The target is a winged helix-turn-helix domain-containing protein from Fusobacteriales.

Target sequence: MKYSFEKTGAAAGKVWNYLNENGATGIKAMVDNSELKKDEVLLALGWLFREEKIGSEKKGRTIVFFLK

Starting nanobody, numbered sequentially along the chain: QVQLVESGGGLVQPGGSLRLSCAASGSFSDISLIGWYRQAPGEQRESVASMTSSGATEYADSVKGRFTISRDNAKNTVALQMNSLKPEDTAVYYCHANVFSSRRFGEYWGQGTQVTVSS

Folding the sequences together gives this model.
Amino acid sequence: MKYSFEKTGAAAGKVWNYLNENGATGIKAMVDNSELKKDEVLLALGWLFREEKIGSEKKGRTIVFFLK
Amino acid sequence: QVQLVESGGGLVQPGGSLRLSCAASGSFSDISLIGWYRQAPGEQRESVASMTSSGATEYADSVKGRFTISRDNAKNTVALQMNSLKPEDTAVYYCHANVFSSRRFGEYWGQGTQVTVSS
């Protein structure tokens, strides 16, 4: 599988839309409820962090991500 | 919403140069990724060059060193300078952008511009 700006950017869009529809959530929920594999979710989150579109916070034992 | 309009295609001899331009217009907050794809008859559309919002660039191996993507933020345009053109570069070239809007993250495509490299 080749990683690229276009694949990672598309995954970032999918994760952004998921957060917009579902609110703050963790990586497991993103993986379980999307067509994305875990590595694609992680890359998408990095992309969204770099673009300053998301934040994170600790919620109990887990970390959730939310749209800024 | 967002419109992408390409220009600059045409017929050129091998070894020649062309400069494509893509103008983005409409209602949007950010362009996250913008770039160029191409498609030859009977083939799949492939990424040629792209640029992130921070200015990082990526090129297909087949065009690296010959093509240069650049962006003019003041005019919301992106250009593709194509040098040392080969017959294998013959294709329809499409502008493509990933764009944030107030309600979603979306992808947009231009109509395409034909580039033909032939003697």

Every structure and binding outcome here is computed, with none measured in an experiment.

Problem: After F105→L in CDR3, how well does this nanobody bind?

Solution: Probably far less well than before. F105 lies against the target's G13, and with leucine the complex can no longer be modelled reliably. Glycine leaves an open patch on a helix, which a broad ring may cover better than a smaller, branched side chain.

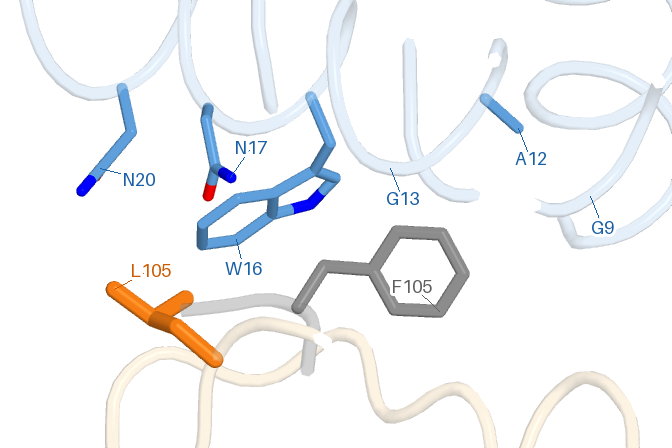
F105→L near target G13 and W16, with the old side chain gray, the new one orange and target residues blue. Dashes in these pictures mark polar contacts in a single prediction; the text goes by what most predictions agree on, which may be fewer bonds.

Problem: Does S50→E in CDR2 hurt or help binding?

Solution: It is predicted to hurt. S50 only grazes the target's F5, and the glutamate variant has no dependable placement. A longer, negative side chain may be unwelcome so near the target's E6.

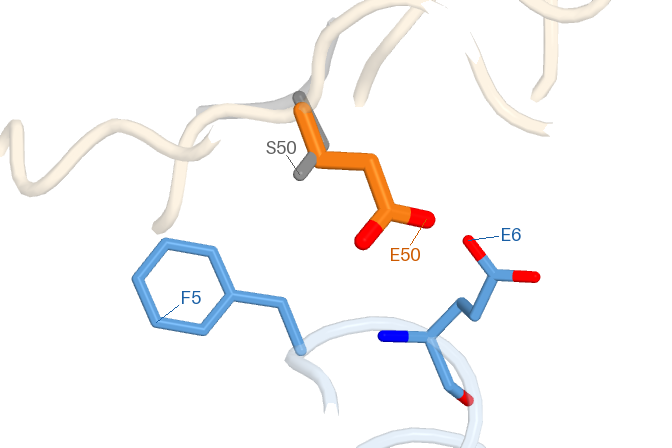
S50→E, overlaid on the baseline pose, beside target F5 and E6.

Problem: What is the verdict on F105→R: tighter, looser or the same?

Solution: Much looser, by prediction. With arginine replacing the ring over target G13, no convincing complex emerges. Both a greasy and a charged replacement have now failed, suggesting that the flat aromatic shape matters.

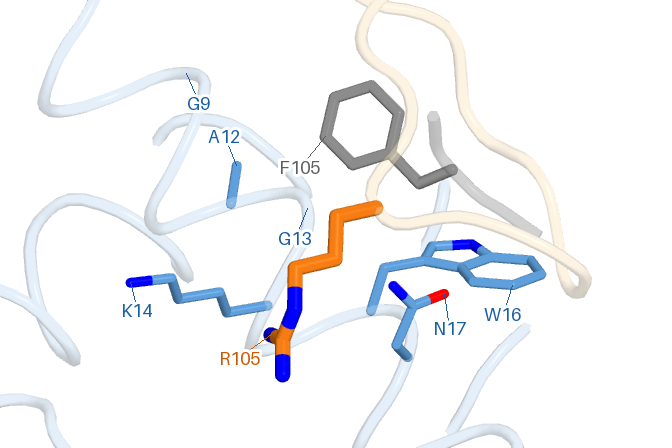
F105→R, overlaid on the baseline pose, near target G13, K14 and W16.

Problem: Does S32→D in CDR1 compromise binding relative to the baseline, still the starting design?

Solution: Yes, the predicted loss is large. S32 hydrogen bonds to the target's W47 and E51, while the variant's binding mode is uncertain. Aspartate cannot donate a hydrogen bond as a hydroxyl does, and it probably repels E51.

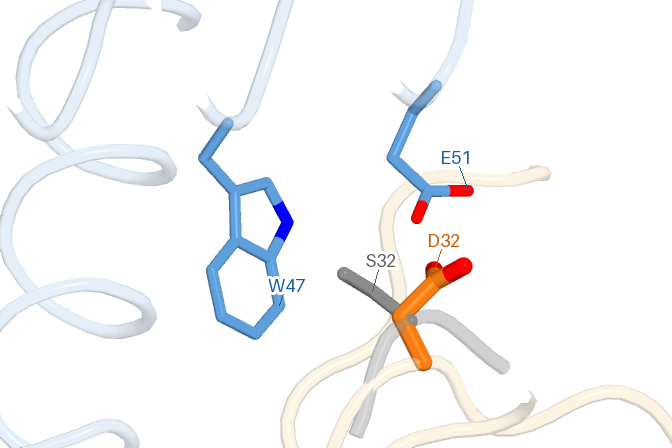
S32→D beside target W47 and E51.

Problem: How does L33→Y in CDR1 affect recognition of the target?

Solution: Predicted recognition suffers badly. L33 nestles among the target's F5, E6 and W47, and the tyrosine variant cannot be placed with confidence. A space that suits leucine may be too tight for a rigid ring with a polar tip.

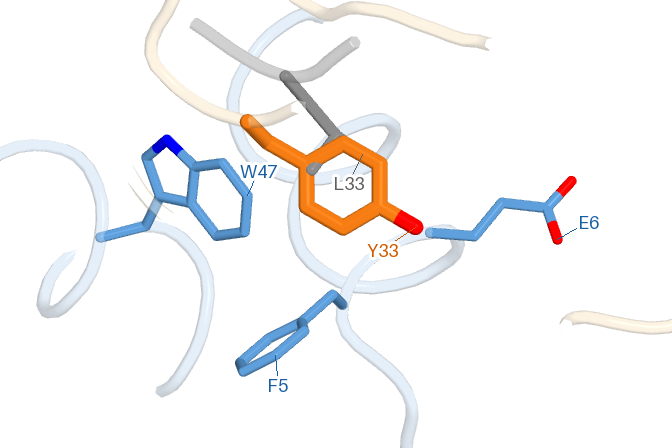
L33→Y among target F5, E6 and W47.

Problem: Do E58→F in CDR2 and N98→T in CDR3 together compromise binding?

Solution: Yes, severely, according to the prediction. E58 rests against target S4 and F5 and hydrogen bonds to the F5 backbone, while N98 brushes target G9 and A10. The pair yields no trustworthy pose. Phenylalanine's side chain cannot make that hydrogen bond, but either mutation could be responsible.

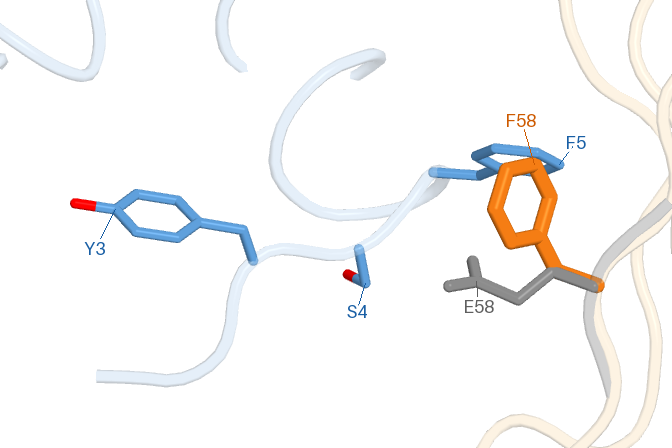
E58→F near target Y3, S4 and F5.

Problem: After N98→L, how well does the nanobody bind?

Solution: Probably about as well as before. Leucine settles against the target's G9, where asparagine only skims G9 and A10. The closer contact brings no clear gain, so the starting design remains the baseline.

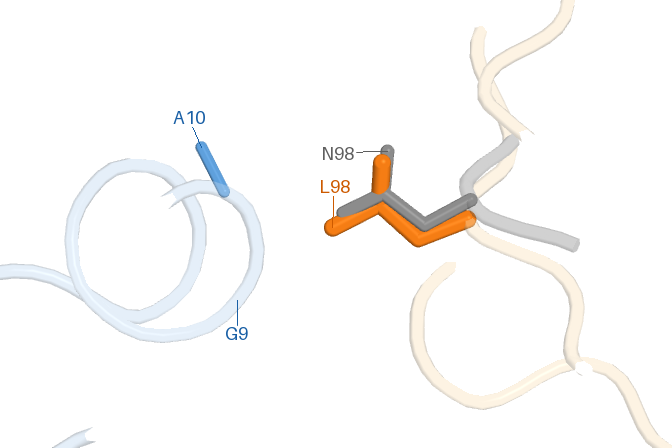
N98→L beside target G9 and A10.

Problem: Does combining S32→K in CDR1 with F100→I in CDR3 hurt or help?

Solution: It hurts predicted binding. In the baseline, S32 bonds to target W47 and E51, and F100 leans on target W16, L48 and K53. The variant's contacts are too uncertain to read. Losing the hydroxyl or the ring could each matter, and this round cannot separate them.

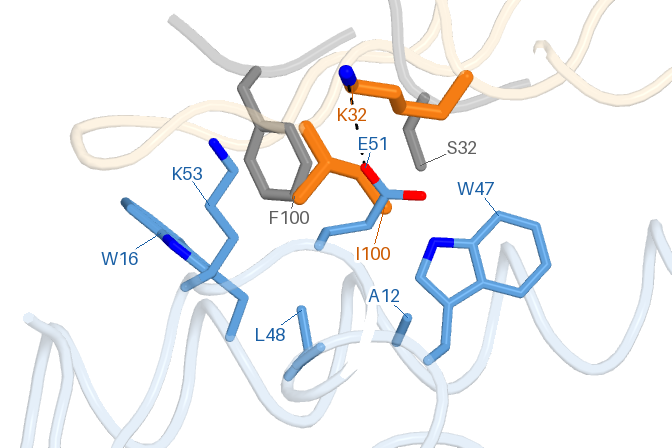
S32→K and F100→I near target W16, W47, L48, E51 and K53.

Problem: With S54→Y in CDR2 and G106→A in CDR3, is binding tighter, looser or the same?

Solution: Tighter, by prediction, and both mutations enter the baseline. S54 hardly reaches the target's R50, whereas tyrosine packs against it, a common pairing of an aromatic face with arginine. Binder position 106 makes no stable contact before or after, though alanine might stiffen the loop. Neither mutation can take the credit alone.

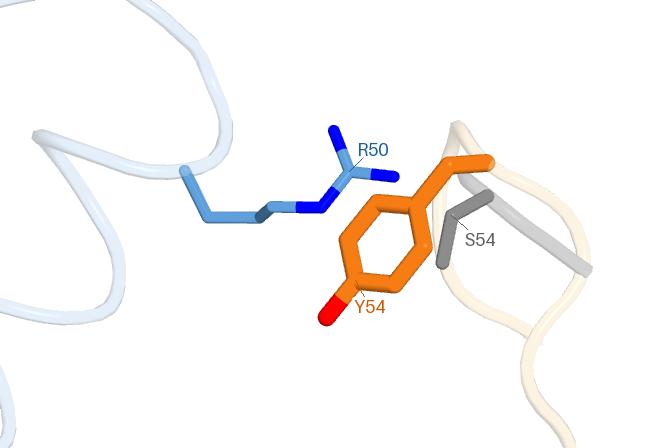
S54→Y beside target R50.

Problem: Do D30→Y in CDR1 and R104→L in CDR3 compromise binding relative to this new baseline?

Solution: Yes, they are expected to weaken it. D30 forms a salt bridge with the target's K53, which tyrosine trades for packing against E51 and K53. Binder position 104 only grazes target W16 and N17 with either side chain. The lost charge pair is a plausible cause, although it is not tested alone.

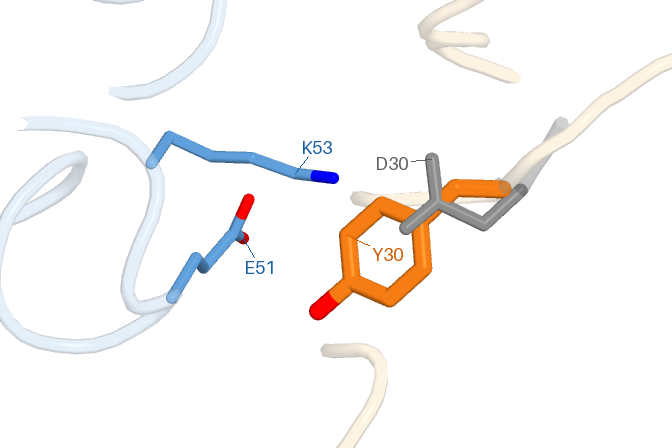
D30→Y beside target E51 and K53.

Problem: What do S53→Y in CDR2 and F105→L do to recognition?

Solution: Modelled recognition suffers greatly, leaving no reliable pose. In this baseline, S53 lightly touches target E51, while F105 covers target G13 and makes a backbone hydrogen bond to N17. F105→L already fares badly alone in the starting design, so it may suffice to explain the loss. The effect of S53→Y stays unknown.

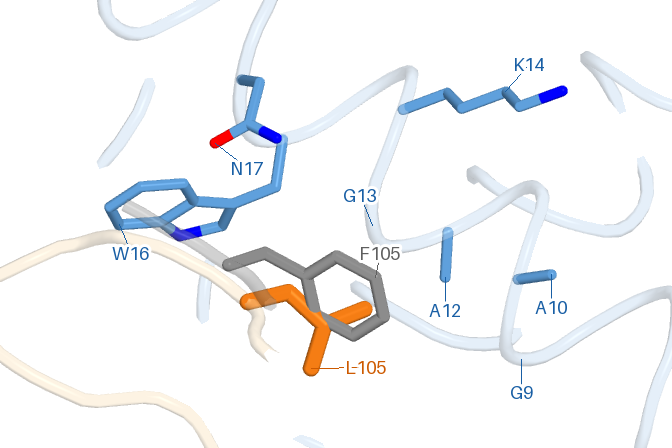
F105→L near target G13, W16 and N17.

Problem: Is binding compromised by E58→F together with F105→G?

Solution: Yes, heavily, in the prediction, and the complex becomes uncertain. E58 sits near the like charge of target E6, but it also packs against target F5 and bonds to its backbone. Any relief from removing that charge seems outweighed by losing that bond, the ring over target G13, or both.

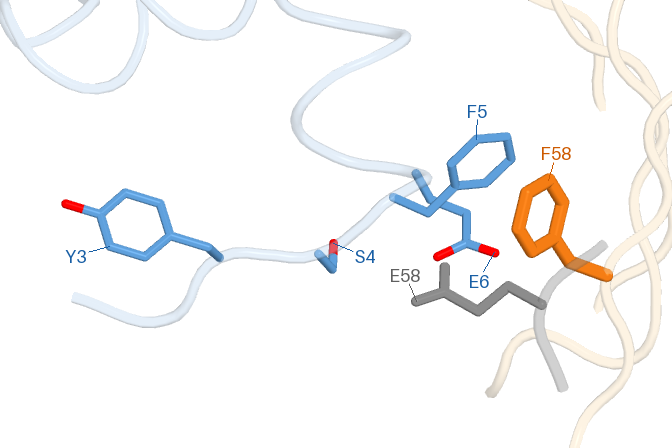
E58→F near target S4, F5 and E6.

Problem: After S32→K alone, how well does the nanobody bind?

Solution: Probably far less well. Lysine removes the hydroxyl that bonds to target W47 and E51, and no credible pose results. Since both charges fail here, the site likely needs a small hydrogen bonding group. The earlier pairing with F100→I shows a milder loss against a different baseline, which the contacts do not explain.

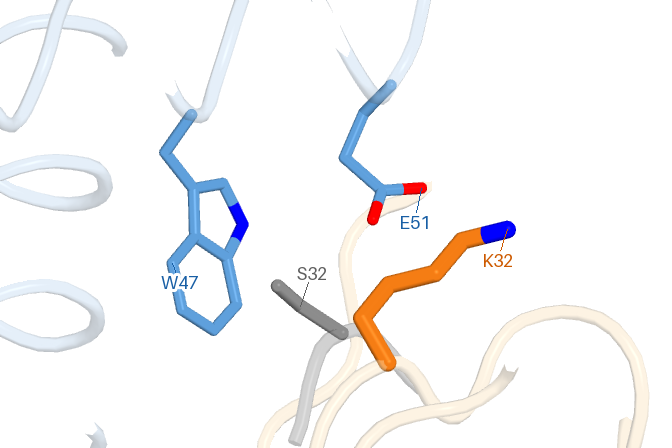
S32→K beside target W47 and E51.

Problem: Does T57→S in CDR2 hurt or help?

Solution: Neither, as far as the prediction shows. Both side chains make only glancing contact with the target's F5, so threonine's extra methyl group appears to contribute little. The baseline keeps T57.

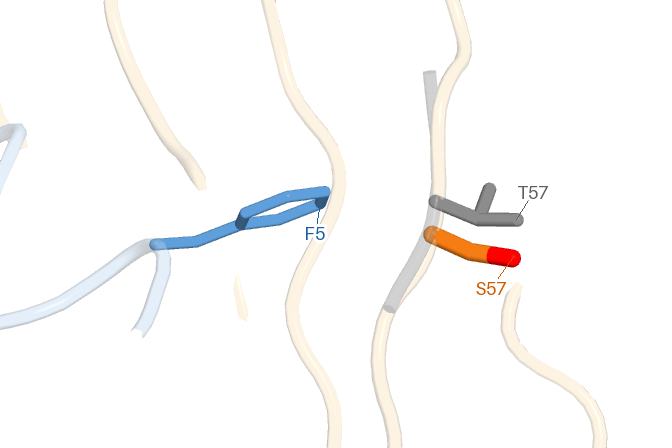
T57→S beside target F5.

Problem: What is the verdict on T52→A in CDR2: tighter, looser or the same?

Solution: Looser, as modelled. T52 presses against the target's F5 and W47, which alanine scarcely reaches. The binder's L33 also loses its packing against target E6, suggesting that threonine both fills space and helps seat a neighbour.

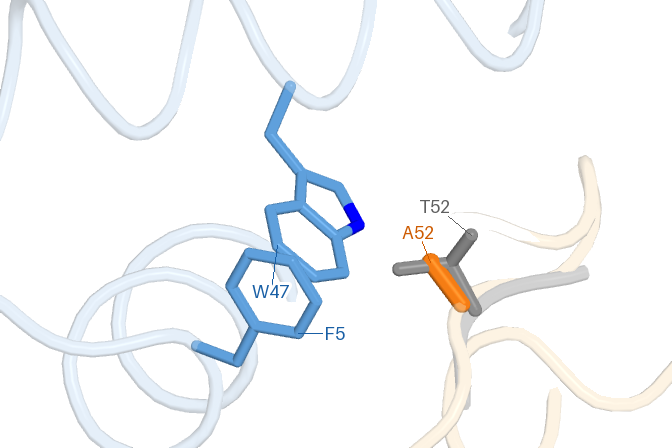
T52→A beside target F5 and W47.

Problem: Does Y54→R compromise binding relative to the baseline?

Solution: Yes, predicted binding weakens. Arginine still lies against the target's R50, but it brings two positive charges together. Tyrosine probably does better by offering contact without that repulsion, and it stays in the baseline.

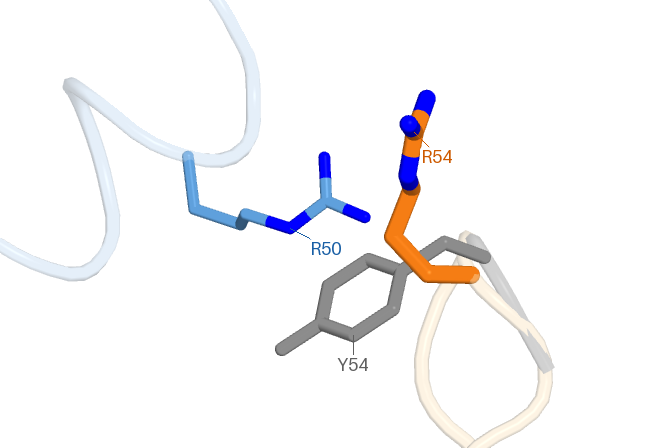
Y54→R beside target R50.

Problem: How does F100→Y affect recognition of the target?

Solution: Predicted recognition improves, and the mutation joins the baseline. Tyrosine keeps phenylalanine's packing against target W16 and K53, and adds both packing and a hydrogen bond with target E51. The side chains differ only by a hydroxyl, so the gain likely comes from giving that glutamate another donor while preserving the ring.

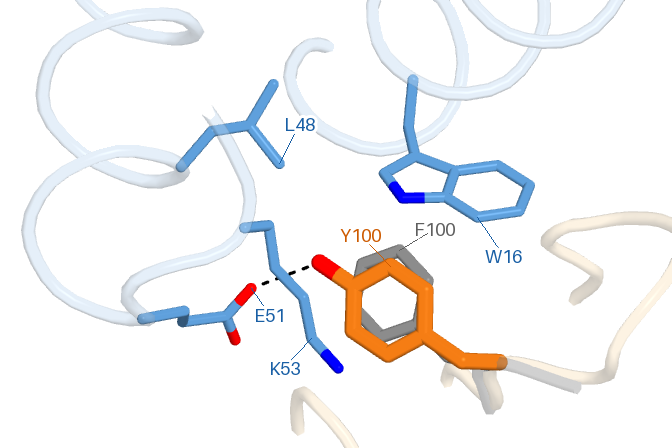
F100→Y among target W16, L48, E51 and K53.

Problem: Does S32→I compromise binding?

Solution: Yes, the expected loss is large. Isoleucine's side chain cannot replace serine's hydrogen bonds to target W47 and E51, and the nanobody's placement becomes unclear. Acidic, basic and hydrophobic replacements all fail here. Each is larger than serine and lacks its hydroxyl, so size, bonding or both may be decisive.

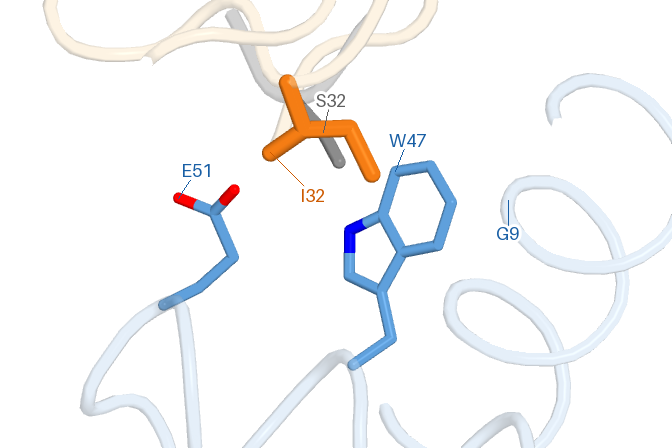
S32→I near target G9, W47 and E51.

The best design carries S54→Y, F100→Y and G106→A. It is predicted to bind far better than the starting nanobody, with moderate confidence in the modelled interface.

Final sequence: QVQLVESGGGLVQPGGSLRLSCAASGSFSDISLIGWYRQAPGEQRESVASMTSYGATEYADSVKGRFTISRDNAKNTVALQMNSLKPEDTAVYYCHANVYSSRRFAEYWGQGTQVTVSS

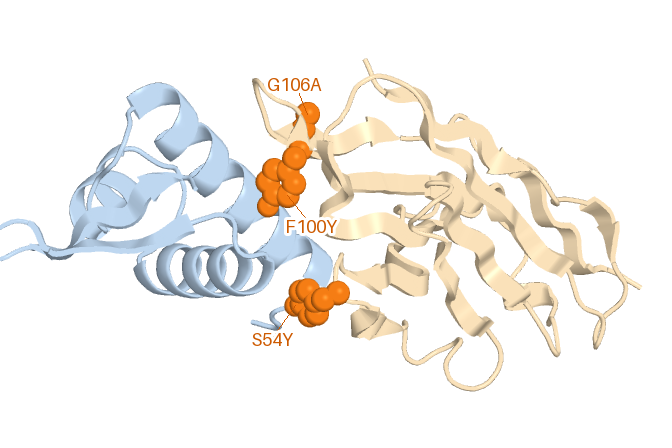
The final complex, with the target pale blue, the binder pale orange and side chains that differ from the start as orange spheres.

The predictions favor a binder that lays aromatic rings against this target's helices. In the final design, F105 covers target G13 and W16, Y54 meets target R50, and Y100 packs against target W16 and K53 while bonding to E51. Around the target's F5 and W47, the preference is for medium, branched side chains such as the binder's L33 and T52. A106 arrives together with Y54, so its own value is unresolved.

The favored polar contacts come from a small hydroxyl at binder position 32, serving target W47 and E51, and probably from D30 pairing with target K53 and E58 bonding to the target's F5 backbone. The model also places the binder's Y37, S47 and S50 around target E6, and gives R103 a backbone hydrogen bond to target N20. Binder positions 57 and 98 tolerate the single mutations tried.

The predictions argue against enlarging the binder's S32 or L33, shrinking T52, or removing the ring at 105. They also discourage placing like charges together, whether an acid at binder position 50 near target E6 or an arginine at 54 beside target R50.